The target is cysteine dioxygenase from Weeksellaceae.

Target sequence: MLVKIMERTMTKPLAQTLEDLQNVSADFNTVVENLFEFRFEDYNQVFKINELDIPAKTYKRFPVFNNENAVAILMLWGAENKTAIHDHKNYEGKIKVLKGELTEVYYKETKDFIEYEGAGVAIEGISFAEEMGGIHSIVNNKPTLSVSLHIYKTNQLNLSGVRIFDLEHKKWAVLNDKAPSCTWNLPEEAFEKIYQL

Starting minibinder: MRPGESDDQENIRYLRTTQALRRKFANGQDAQKDADYRRFLRELDESGSDDARLTKNFLLAWVAVQRKKHGL

In silico complex, binder last:
Amino acid sequence: MLVKIMERTMTKPLAQTLEDLQNVSADFNTVVENLFEFRFEDYNQVFKINELDIPAKTYKRFPVFNNENAVAILMLWGAENKTAIHDHKNYEGKIKVLKGELTEVYYKETKDFIEYEGAGVAIEGISFAEEMGGIHSIVNNKPTLSVSLHIYKTNQLNLSGVRIFDLEHKKWAVLNDKAPSCTWNLPEEAFEKIYQL
Amino acid sequence: MRPGESDDQENIRYLRTTQALRRKFANGQDAQKDADYRRFLRELDESGSDDARLTKNFLLAWVAVQRKKHGL
Repeated sequence: MLVKIMERTMTKPLAQTLEDLQNVSADFNTVVENLFEFRFEDYNQVFKINELDIPAKTYKRFPVFNNENAVAILMLWGAENKTAIHDHKNYEGKIKVLKGELTEVYYKETKDFIEYEGAGVAIEGISFAEEMGGIHSIVNNKPTLSVSLHIYKTNQLNLSGVRIFDLEHKKWAVLNDKAPSCTWNLPEEAFEKIYQL
Repeated sequence: MRPGESDDQENIRYLRTTQALRRKFANGQDAQKDADYRRFLRELDESGSDDARLTKNFLLAWVAVQRKKHGL
């Protein structure tokens, strides 16, 4: 089977690729093109992700790269976890699902607040774009860990300025640089401001 | 974790520290003789958090690549 014998050959490992991208101040598209060629096994060999115990209904943001043009964040989605509805007001991004699957639920801003717009599922190996100003929630419906790589066209590592929304209670908030994730379950000091409609 | 440091501030410091060490070892400095490296590994071991474990694993993988590349 000639096609199967032609296995993918990686000319350099993930760790070296991350360093090389940093050293040349790679732009956003170059970071995406280079990092999206790696599979979950490559990330797990470096980070030992499978040795972690990420609690159900939580997720962890772990930055693995940044320069003046892009940040890359490894996202570890515990079983049955969902983010708060949130935006990426000031930057766009690309997401690749490395393991498991994710559901993206889309919302649009209206005159009065936000409303549901649709949903889509991305399985392992699928990548998708996040538009600047898009509003969404990301959900791991699996009973096991899902993993994705998020690359954003920004130099900001923290969540300062991100809006989160609560559709049921008609409120929203702005996160500051103390927020570790997009969730309402945070101490008051993680919110810059909360608005009740 | 340092006094007054949030989890997010700690993770950013881990990334910055790792980037500095990675560059040093990419330039051929022997990680096994570097006091900053040993001190940082102790901090990561003492923390034991998921962030510390992920950080340590990446740094060890980098050191292994660089030692092989430089014949160390």

All structures and binding outcomes here are predicted, not measured.

## Round 1: N11W

With N11W, binding is expected to fall far below that of the starting design, our first reference. Asn11, in the binder's first helix, rests against Pro63 on a target strand. With tryptophan there, the binder cannot be placed on the target with any confidence, which suggests there is no room for an indole ring. Asn11 stays.

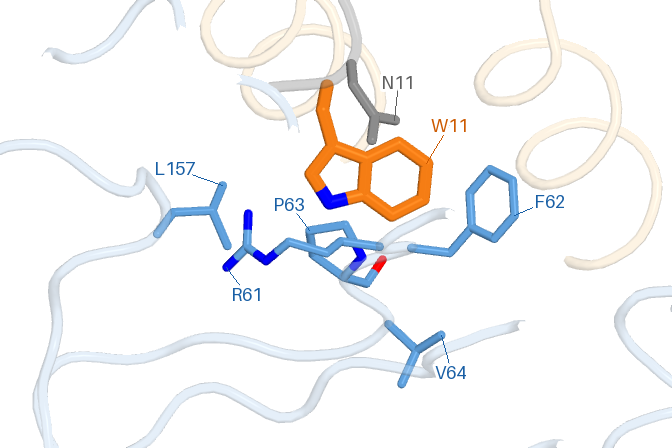
N11W beside target Arg61, Phe62, Pro63, Val64 and Leu157, with the old side chain gray, the new one orange and target residues blue. Dashes in these pictures mark polar contacts in a single prediction; the description keeps to bonds found in a majority of the models.

## Round 2: R53G

With R53G in place, the binder is predicted to underperform the reference. Arg53, in binder helix 3, hydrogen-bonds to the backbone of target Glu51 and leans on target Leu52. Glycine keeps neither contact, and its flexibility may also loosen the helix. New contacts from binder helix 1 to target Asn66 and Asn158 evidently do not compensate, so the mutation is dropped.

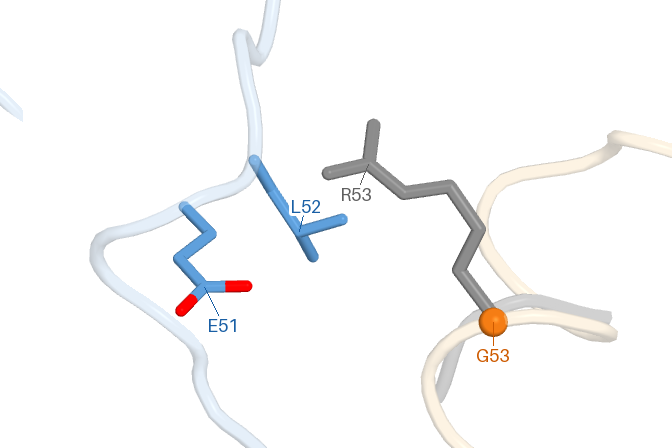
R53G with target Glu51 and Leu52.

## Round 3: D50P

D50P is predicted to be detrimental to binding. Asp50, also in binder helix 3, lies against target Leu52 and Lys60, whereas proline only grazes Leu52. Binder Gln19 also loses its packing against target Gln22. Proline's rigid ring and lack of charge probably suit this spot beside a lysine less well. The reference is unchanged.

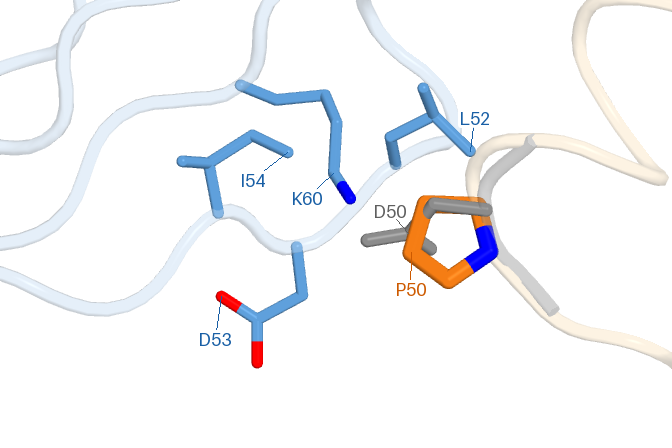
D50P with target Leu52, Asp53, Ile54 and Lys60.

## Round 4: D51N

For D51N, predicted binding goes up sharply. Asp51 in binder helix 3 forms a salt bridge with target Lys60, and the similarly sized but neutral asparagine makes a hydrogen bond instead. The lysine now pairs with binder Asp7, and the backbone of binder Gly4 bonds to target Lys178. Binder Arg53 and Trp62 lose their packing against target Leu52 and Gln16, respectively.

One reading is that removing the charge frees Lys60 to engage binder helix 1 while still holding helix 3. This variant becomes the reference.

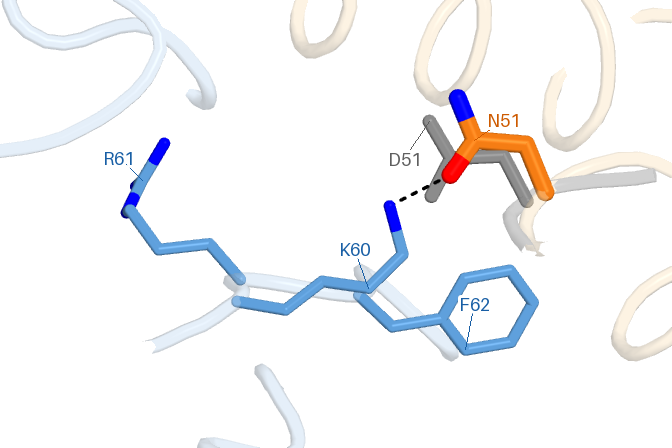
D51N with target Lys60, Arg61 and Phe62.

## Round 5: N51Y

With N51Y, the modelled binder grips the target far worse. Binder Asn51's hydrogen bond to target Lys60 gives way to a tyrosine lying along target Lys60, Arg61 and Phe62 and bonding to the Arg61 backbone. That looks like a richer interface, so the contacts do not explain the drop. The position may simply prefer a compact polar group, and Asn51 is retained.

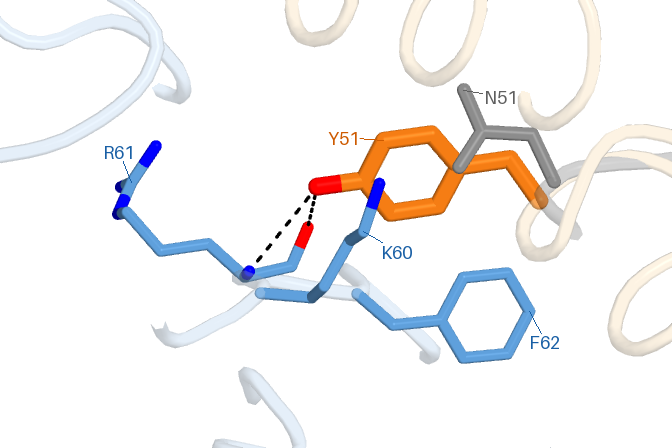
N51Y with target Lys60, Arg61 and Phe62.

## Round 6: Q9A

Once Q9A is introduced, binding is expected to decrease relative to the reference. Gln9 in binder helix 1 reaches a target loop, bonding to the Asp177 backbone and resting against Lys178. Alanine makes no lasting contact, and binder Gly4 and Asp8 let go of target Lys178 and Pro180. Despite some gains elsewhere, the long polar side chain seems useful for holding this loop. Gln9 stays.

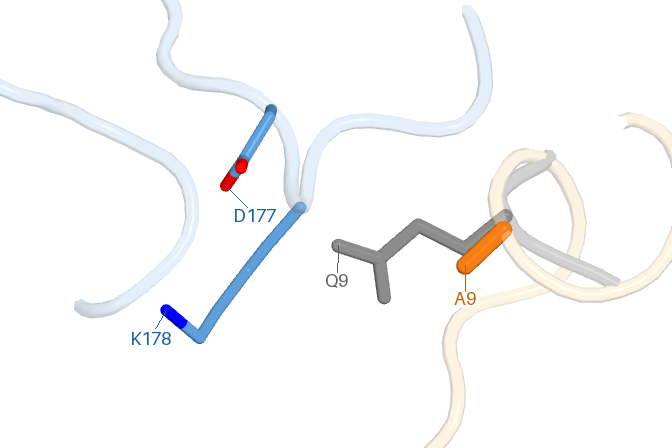
Q9A with target Asp177 and Lys178.

## Round 7: V65R

With V65R in place, the binder falls short of the reference in predicted binding. Val65 in binder helix 3 touches target Pro13 and Gln16. Arginine keeps only Pro13, and the hydrogen bond from binder Gln19 to target Gln22 disappears. A compact hydrophobic group probably sits better here than a long charged one, so the reference stands.

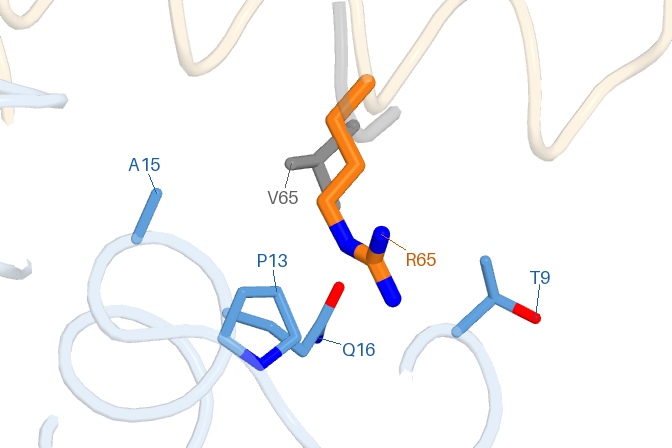
V65R with target Thr9, Pro13, Ala15 and Gln16.

## Round 8: N57Y

Applied to this binder, N57Y is predicted to be highly detrimental. Asn57 in binder helix 3 bonds to the backbone of target Phe47 and nestles against Phe47 and Lys48. Tyrosine bonds to the target's Lys48 backbone instead and also reaches Leu52.

The binder shifts, and its Gly4, Ser6 and Asp8 lose contacts with the target loop carrying Lys178 and Pro180. Accommodating the ring apparently costs more at that distant site than it gains locally. Asn57 is kept.

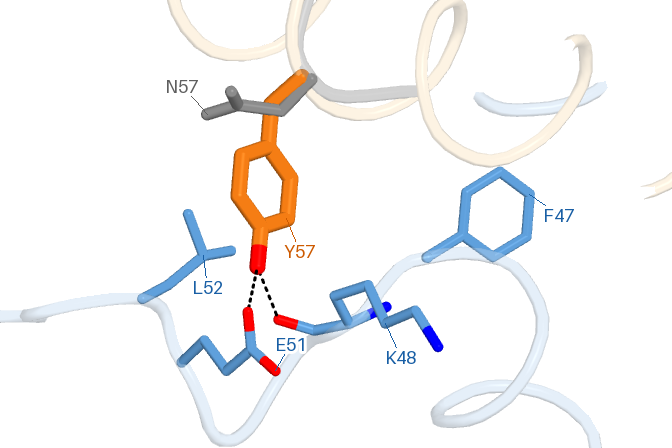
N57Y with target Phe47, Lys48, Glu51 and Leu52, the old binder laid onto the new pose.

## Round 9: L15V

For L15V, computed binding goes down. Leu15 in binder helix 1 covers a hydrophobic target patch made of Pro63, Val64, Phe65 and Leu157. Valine reaches only Pro63, and hydrogen bonds to target Lys178 and Gln22 are lost elsewhere. Being hydrophobic is probably not enough without leucine's reach, and beta-branched valine is also less comfortable in a helix. Leu15 stays.

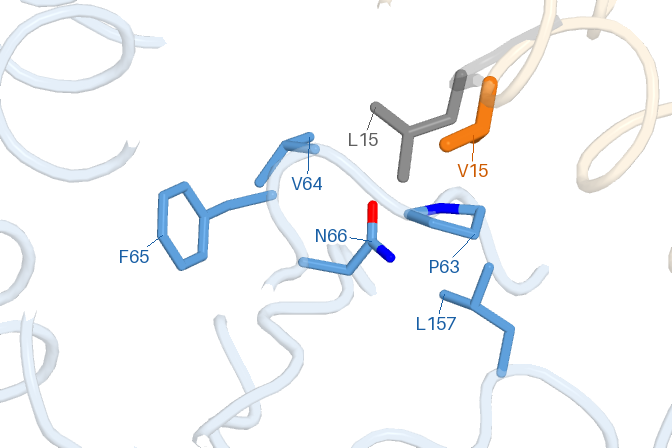
L15V with target Pro63, Val64, Phe65, Asn66 and Leu157.

## Round 10: N11Y

With N11Y, the binder is predicted to grip the target much worse. In the current reference, binder Asn11 bonds to the backbone of target Arg61 and sits against Phe62 and Pro63. Tyrosine leaves no reliable binding arrangement, echoing tryptophan and again suggesting that the helix runs too close to this strand for an aromatic ring. The mutation is discarded.

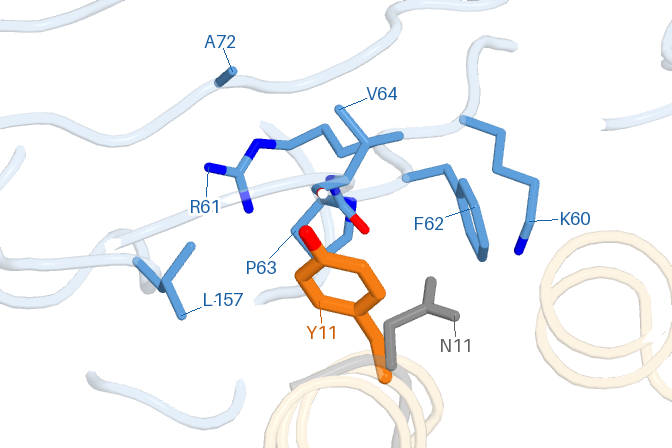
N11Y laid onto the earlier design's pose, with target residues including Arg61, Phe62 and Pro63.

## Round 11: R53Q

With R53Q, binding is expected to stay about level with the reference. Binder Arg53's hydrogen bond to the target Glu51 backbone is exchanged for glutamine's contact with target Leu52, while binder Gln66 gains a hydrogen bond to target Glu19. Taken with R53G, this suggests that a helix-friendly side chain able to reach the target matters more than the charge. The reference keeps Arg53.

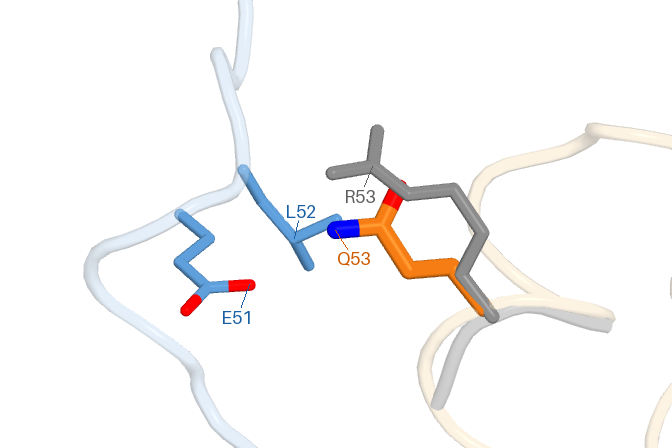
R53Q with target Glu51 and Leu52.

## Round 12: F58T

With F58T in place, the binder is predicted to underperform the reference by a wide margin. Phe58 in binder helix 3 spans target Ala15, Leu18, Val46 and Phe47. Threonine retains only Phe47, and binder Ala61 loses touch with target Val46. The small polar side chain likely leaves this hydrophobic site underfilled, so Phe58 stays.

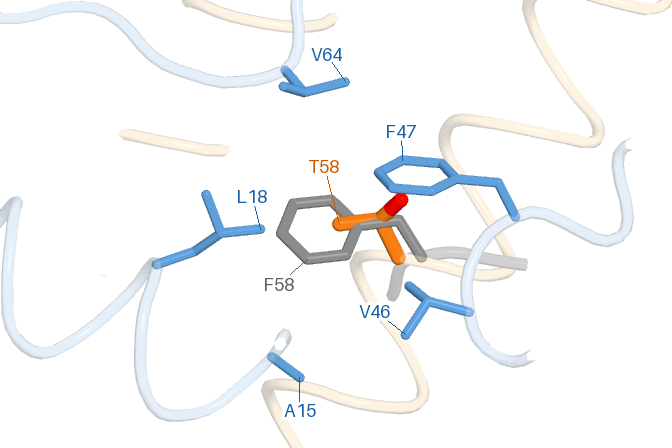
F58T with target Ala15, Leu18, Val46, Phe47 and Val64.

## Round 13: N11A

N11A is predicted to be beneficial for binding. Alanine gives up binder Asn11's hydrogen bond to the target Arg61 backbone and its contact with Phe62, keeping only Pro63. Binder Arg53 also regains contact with target Leu52.

The local contacts alone do not explain the gain. Given the tryptophan and tyrosine results, a small residue plausibly fits best, and alanine favors a helix more than asparagine does. N11A/D51N becomes the reference.

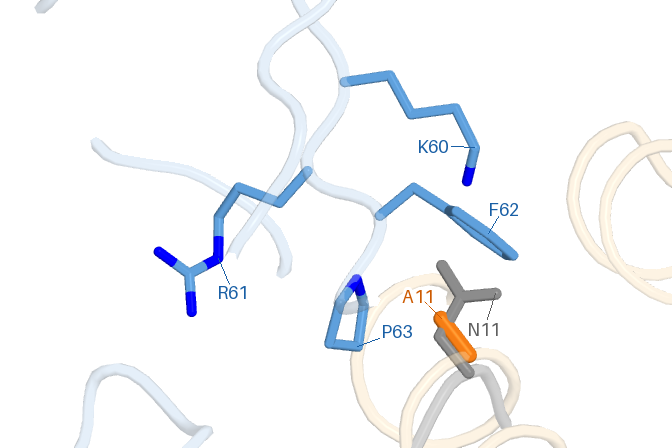
N11A with target Lys60, Arg61, Phe62 and Pro63.

## Round 14: R22M

For R22M, predicted binding goes up. Both arginine and methionine at this position in binder helix 1 lie against target Glu19, so the differences appear elsewhere. Binder Gln19 gains a backbone hydrogen bond to target Gln22 and loses a bond to target Asn66, while binder Val65 picks up target Pro13.

Arginine makes no salt bridge in the reference, so shedding its charge may cost little and let the helix settle differently. The mutation is carried forward.

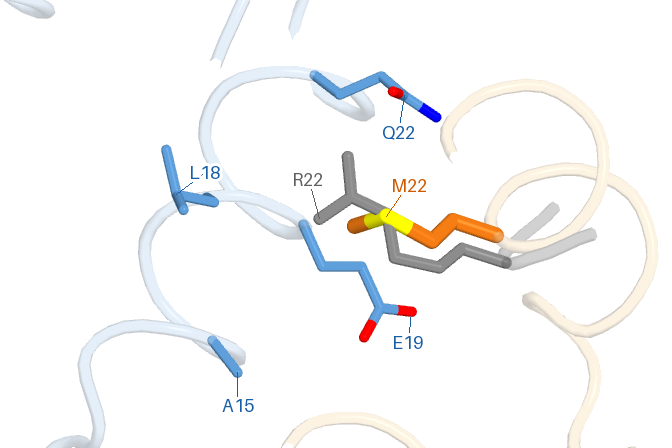
R22M with target Ala15, Leu18, Glu19 and Gln22.

## Round 15: S6N

With S6N, the modelled binder grips the target about the same. Ser6, in the binder's N-terminal loop, touches target Lys178 and bonds to its backbone. Asparagine preserves the bond but not the packing, and binder Gly4 and Gln9 lose some contacts with the same target loop. The retained hydrogen bond may be what matters here. The reference keeps Ser6.

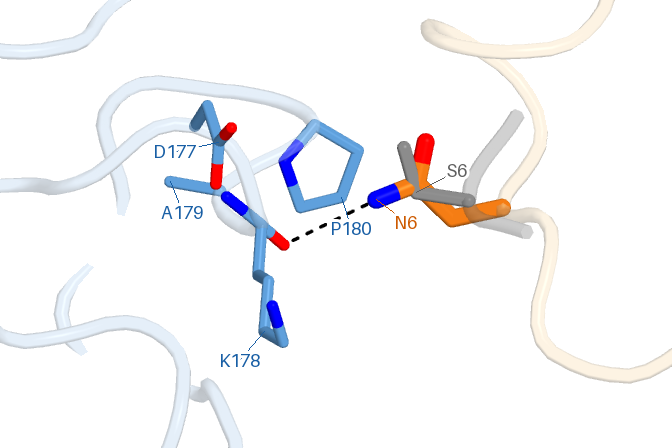
S6N with target Asp177, Lys178, Ala179 and Pro180.

## What the predictions favor

The best design of the series is N11A/R22M/D51N. It is predicted to bind far better than the start, with a confidently modelled interface.

Final sequence: MRPGESDDQEAIRYLRTTQALMRKFANGQDAQKDADYRRFLRELDESGSDNARLTKNFLLAWVAVQRKKHGL

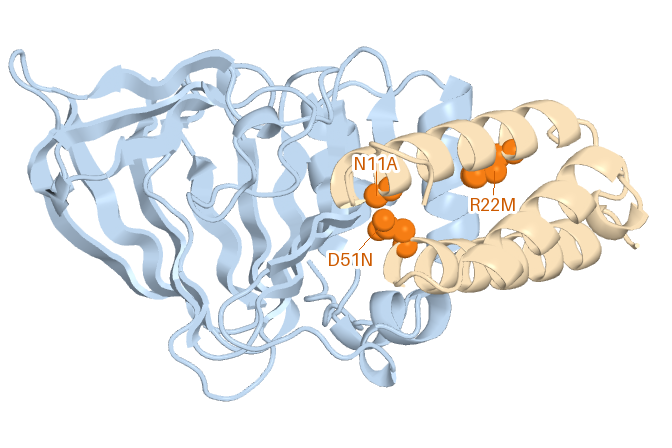
The final complex, with the target pale blue, the binder pale orange and the N11A/R22M/D51N side chains as orange spheres.

The predictions favor hydrophobic anchors on both contacting helices: leucine at binder position 15 for the target patch around Pro63 and Leu157, and phenylalanine at 58 for the site around Leu18 and Phe47. Binder Leu54 also sits among hydrophobic target residues, though it is untested. Valine is preferred to arginine at binder position 65, as is methionine at 22.

Around these anchors, the models favor binder Asp50 and a neutral Asn51 beside target Lys60, with binder Asp7 supplying the salt bridge. Binder Gln9 and Asn57 provide hydrogen bonds to the target backbone, and binder position 11 does best with a small alanine. There is some freedom at binder positions 53 (arginine or glutamine) and 6 (serine or asparagine).

The binder changes predicted to hurt most are aromatic rings at 11, 51 or 57 and loss of the ring at 58. Shortened side chains at 9 or 15, proline at 50 and glycine at 53 are also disfavored.